# Editing a minibinder against a hydrolase

The target is a hydrolase, possibly a single domain of it. Its binding site is mostly helical, with a loop near the N-terminus along one side, and the binder is a 63-residue minibinder. All structures and outcomes here are computed predictions, not laboratory measurements.

Target sequence: MDTQQALTTEQLELLIIIDEIETFDRVHPDNMPAGGIKEILNNNGIMSPEDFSRIANVLGYYGYIHNGDELTVDGKQYIELFKEYLKQKSEDIKIERVSFSLLNIEKLNLTLFDSLGKISFLENIGEISSLIKDVAQAIKRAKHK

Starting binder: SSRISPAELADFHVFQKKHLAEGLFRQGKSDAEILRALHKYFADTSRSTIDRNFREIMRELRQ

The site centers on the target's largely hydrophobic L12, Y78, L81, F82 and Y85, bordered by its acidic E13 and its Q4–T8 loop. Binder helix 1 lies across this patch. Each variant is made from, and compared with, the best design so far, called the incumbent. Residues belong to the binder unless identified as the target's.

## 1. S1→D + F12→M + F15→Q

The calculation strongly disfavors this combination. S1 has no steady contact, but F12 lies against target L12, Y78, L81, F82 and Y85, and F15 against target L81, E84, Y85 and Q88. The variant cannot be placed reliably. Losing both rings from a hydrophobic surface is a likely cause, though no edit is isolated.

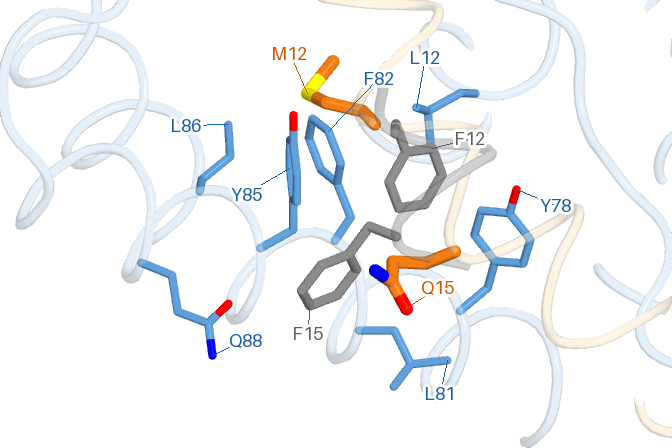
F12→M + F15→Q near target L12, Y78, L81, F82 and Y85, with old side chains gray, new ones orange and target residues blue. Here and below, any dashes link polar atoms that lie close in one sampled model; the text goes by what most predictions agree on, which may be fewer bonds.

## 2. E8→K

This charge reversal is strongly disfavored. E8 rests against target F100, whereas with K8 the binder's position becomes uncertain. Electrostatics may matter, but E8 has no salt bridge to lose, so its contacts do not explain so large an effect.

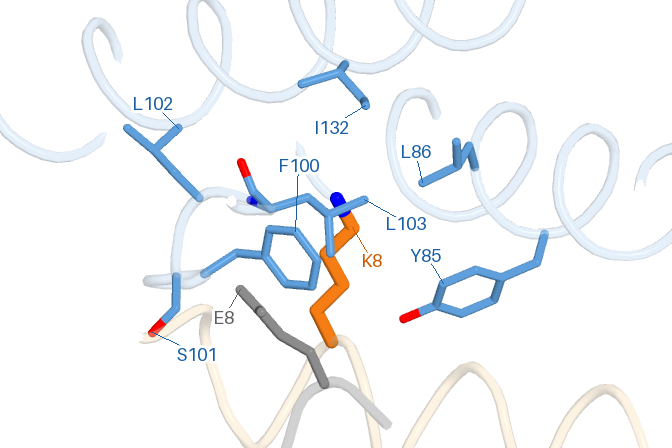
E8→K, overlaid on the earlier pose, near target Y85, L86 and F100.

## 3. F12→R

Arginine at position 12 is heavily disfavored. The phenylalanine sits amid the target's leucine and aromatic side chains, and without it no dependable pose emerges. This single edit suggests that the patch suits a nonpolar ring much better than a charge, which is costly to bury.

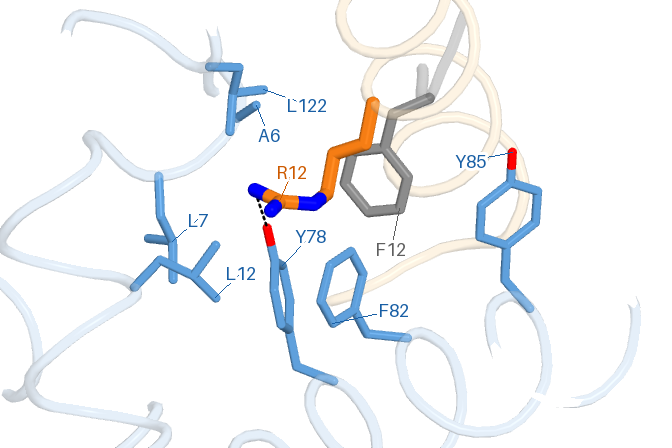
F12→R among target L12, Y78, F82 and Y85.

## 4. R3→Y

The calculation favors tyrosine here, and this variant becomes the incumbent. R3 forms a salt bridge with target E13. Y3 trades it for hydrogen bonds to the same residue involving backbone atoms, and packs against target E13, L108, T111 and L112. E8 also gains contact with target L108. The broad ring plausibly repays the lost charge pair by covering nonpolar surface.

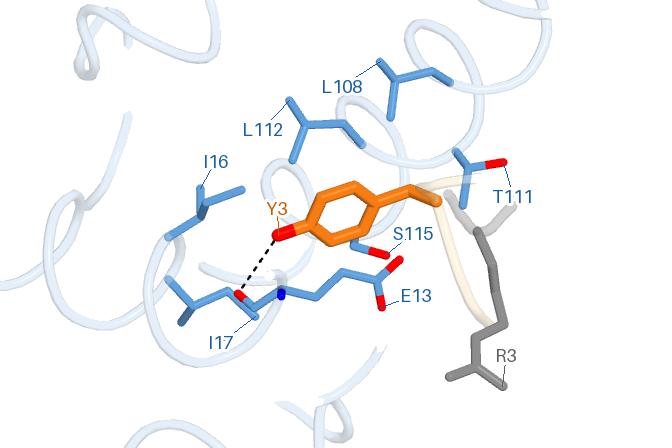
R3→Y, with the old binder overlaid on the new pose, beside target E13, L108, T111 and L112.

## 5. Y3→M + H13→L + Y41→T

Together, these edits are disfavored. M3 keeps a backbone hydrogen bond to target E13 but loses target L108. L13 cannot make the histidine's hydrogen bond to the backbone of target L7. T41 only grazes the loop, where Y41 packs against target Q4 and Q5 and pairs backbones with target A6. Any of these losses could contribute.

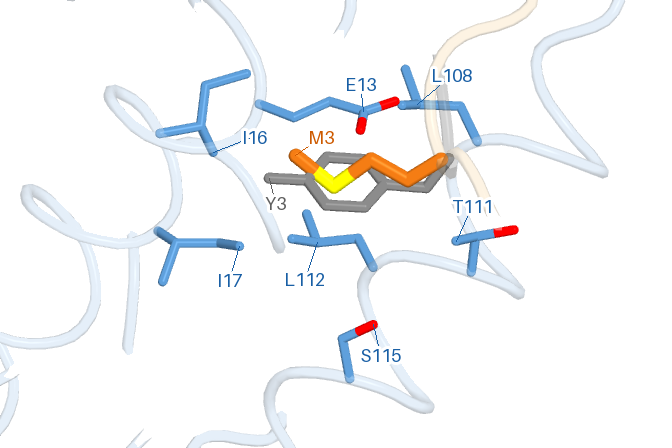
Y3→M beside target E13, L108, T111 and L112.

## 6. Y3→T

Threonine at position 3 is disfavored. It hardly reaches target E13 and gives up the tyrosine's packing against target L108, T111 and L112. I4 and E8 also lose target L108, with E8 returning to target F100. A short, branched side chain seems unable to span this surface.

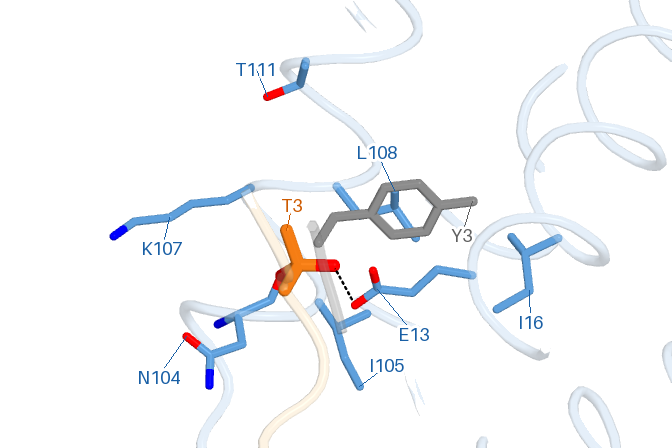
Y3→T near target E13, L108 and T111.

## 7. Y3→W + I4→N + F15→Y

This set is disfavored by a wide margin. The pose shifts, and W3 leaves the tyrosine's site for target L12, F82 and F100, pairing backbones with target S101. Polar N4 loses the isoleucine's hold on target L12, E13 and L108, while Y15 retains only target L81 and Y85. The new contacts apparently fail to compensate, though the blame cannot be divided.

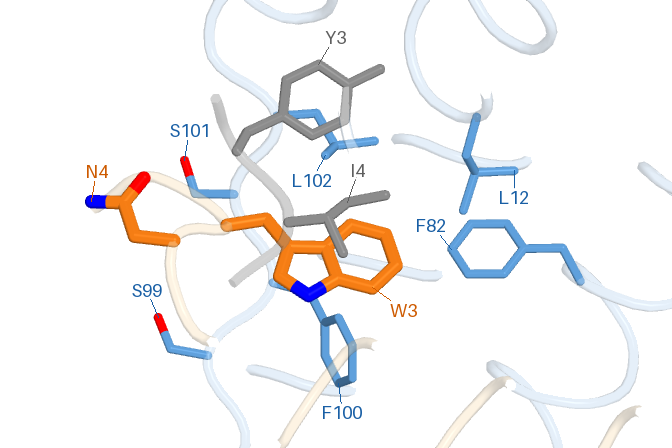
Y3→W + I4→N, with the old binder overlaid on the new pose, near target L12, F82, F100 and S101.

## 8. E8→W + F12→L + Y41→L

The calculation sharply disfavors this variant. W8 reaches target F82, Y85 and F100 but lacks the glutamate's hydrogen bond to the backbone of target I105. The smaller L12 keeps only target F82 and Y85, and L41 loses the backbone pairing with target A6. Added hydrophobic bulk at one position does not appear to offset these losses.

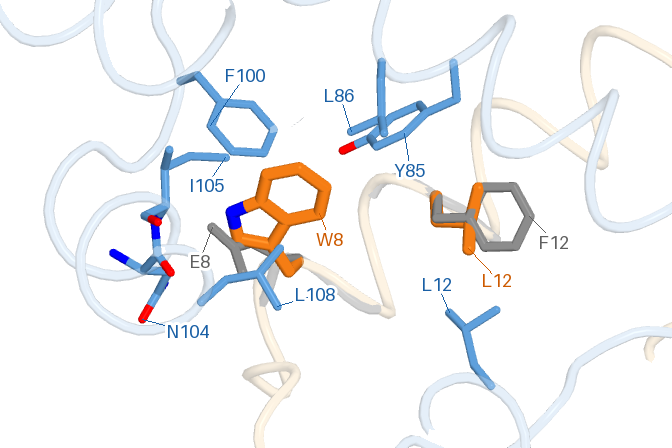
E8→W + F12→L near target L12, Y85, F100, I105 and L108.

## 9. H19→Q + L20→M + Y41→F

These edits are favored, and all are carried forward with Y3 in the new incumbent. Q19 touches target L81 as the histidine does, while M20 loses the leucine's contact with target Q4. F41 preserves the packing against target Q4 and Q5 and the backbone bond to target A6, and now packs against that alanine too. The tyrosine hydroxyl thus looks dispensable, but no single edit can be credited.

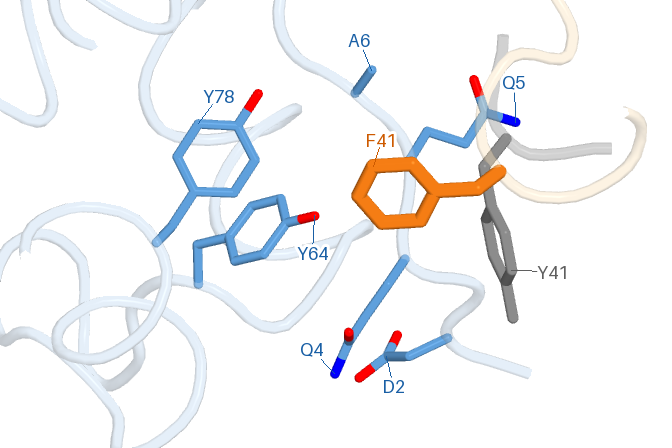
Y41→F beside target Q4, Q5, A6 and Y78.

## 10. P6→A + K17→A + I50→V

The calculation disfavors this combination. None of these positions steadily touches the target before or after. Yet Q16 loses its packing against target Y78, F41 its backbone bond to target A6, and F42 its contact with that alanine. An indirect effect on the binder's shape is possible.

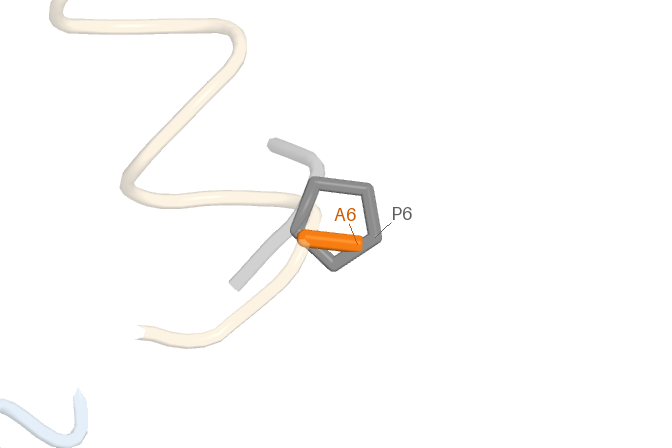
P6→A, with no target residue close enough to draw.

## 11. P6→A + K40→R + I50→V

This variant is about level with the incumbent, which stays. Positions 6 and 50 still make no steady contact, and R40, like the lysine, only brushes target Q5. Since P6→A and I50→V are tolerated here, suspicion for variant 10 falls on K17→A, although that edit is not tested alone.

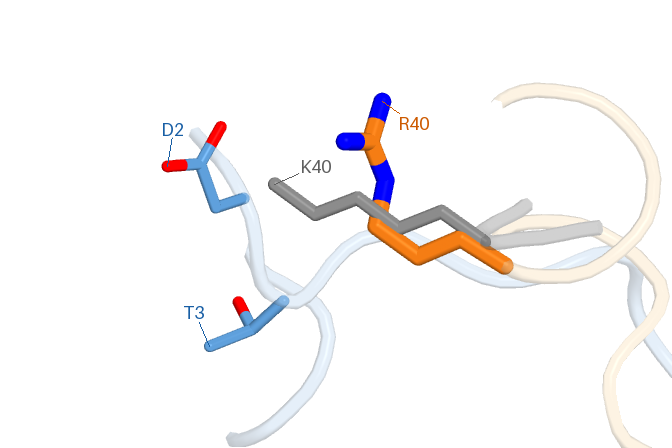
K40→R near target D2 and T3.

## 12. R47→A

Alanine here is neither favored nor disfavored, and is not kept. Neither side chain at this helix 3 position steadily meets the target, which probably explains why removing a long, charged group matters so little.

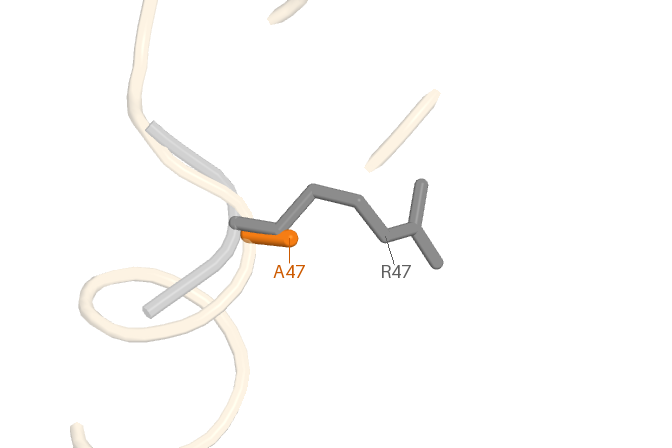
R47→A, with no target residue within drawing range.

## 13. Y3→G + F15→Y + Q16→N

This trio is strongly disfavored. In a shifted pose, G3 keeps the backbone bond to target E13 but has no side chain to pack. Y15 loses target L81 and E84, lying against target Y85 and Q88. The shorter N16 bonds to target Q4, giving up the glutamine's hydrogen bond to target Y78 and its packing there and against target L81. Uncovering several parts of the site probably adds up.

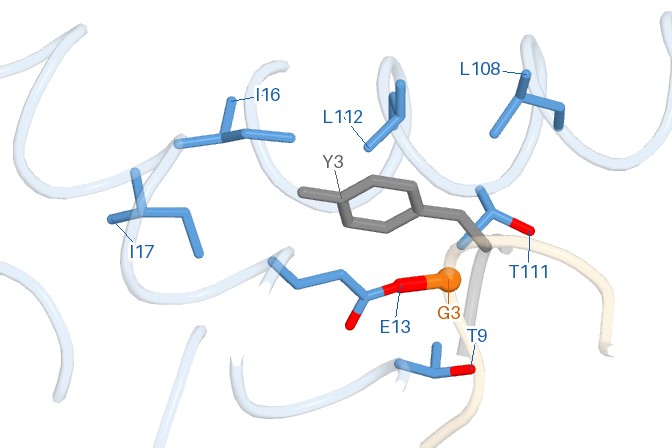
Y3→G beside target E13, L108, T111 and L112.

## 14. F41→V

Valine at position 41 is disfavored by the calculation. It still meets target Q4 and Q5 but loses both packing and backbone pairing with target A6. Threonine and leucine also lack that bond in variants 5 and 8, suggesting that an aromatic ring helps align the main chain with the loop.

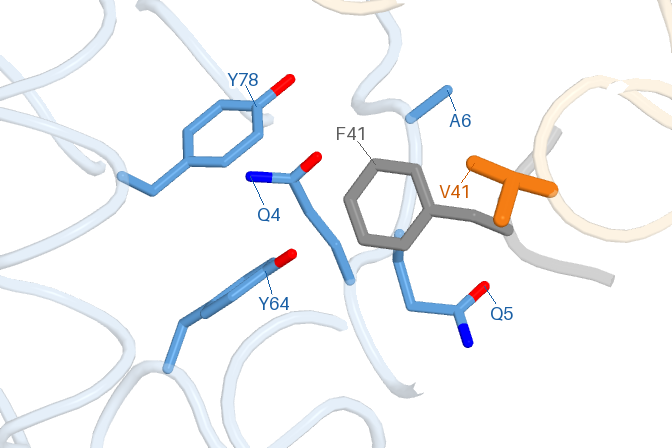
F41→V beside target Q4, Q5 and A6.

## 15. Y3→R + Q19→H + D44→Q

The calculation finds little difference, so the incumbent stands. R3 packs only against target E13, H19 retains target L81, and Q44, like the aspartate, merely skims the target. Meanwhile, K40 and A43 gain backbone hydrogen bonds to target Q5. These may offset the lost tyrosine packing, so the advantage seen in variant 4 could depend on context.

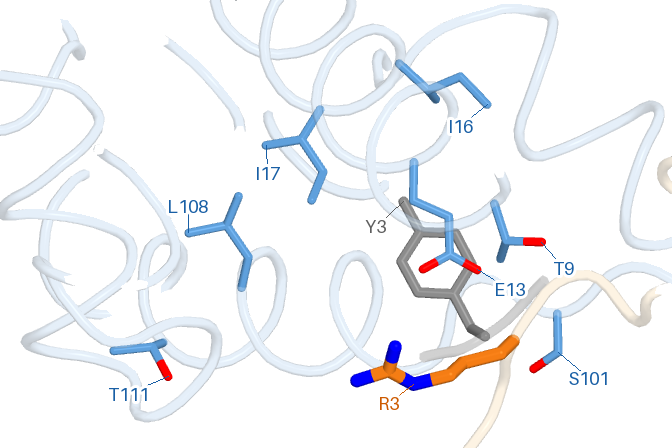
Y3→R near target E13, L108 and T111.

## 16. G23→R

Arginine at position 23 leaves the outcome essentially unchanged and is not adopted. Neither residue makes steady contact with the target, and a new contact between Y3 and target S115 brings no evident benefit.

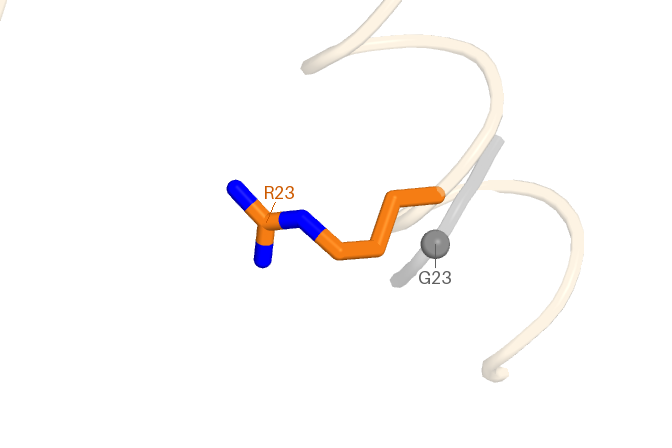
G23→R, with no target residue near enough to show.

## The final design and what the target wants

The best design is variant 9, which carries R3→Y + H19→Q + L20→M + Y41→F. The calculation favors it greatly over the start and predicts its interface with confidence.

Final binder: SSYISPAELADFHVFQKKQMAEGLFRQGKSDAEILRALHKFFADTSRSTIDRNFREIMRELRQ

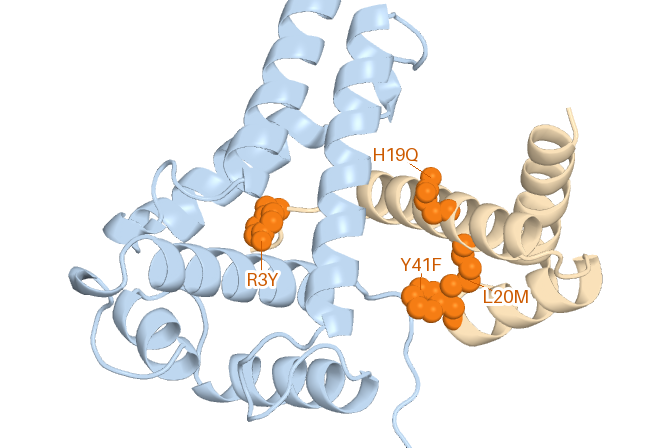
The whole final complex, with the target pale blue, the binder pale orange and side chains that differ from the start as orange spheres.

At the center, the predictions favor phenylalanine at position 12 against the target's hydrophobic patch. F15, Q16 and Q19 sit alongside on target L81, with Q16 hydrogen bonding to target Y78, though their separate contributions are untested.

At the edges, they favor aromatic rings. Y3 covers target L108, T111 and L112 and, with nonpolar I4, makes backbone hydrogen bonds to target E13. F41 supports backbone pairing with target A6. The favored design also retains polar links: E8 to the backbone of target I105, D11 to target Y85 and K89, and H13 to the backbone of target L7.

The predictions argue against a positive charge at position 8 or 12, a short side chain at position 3, and losing the ring at position 41. The edits tried away from the interface bring no predicted gain in binding.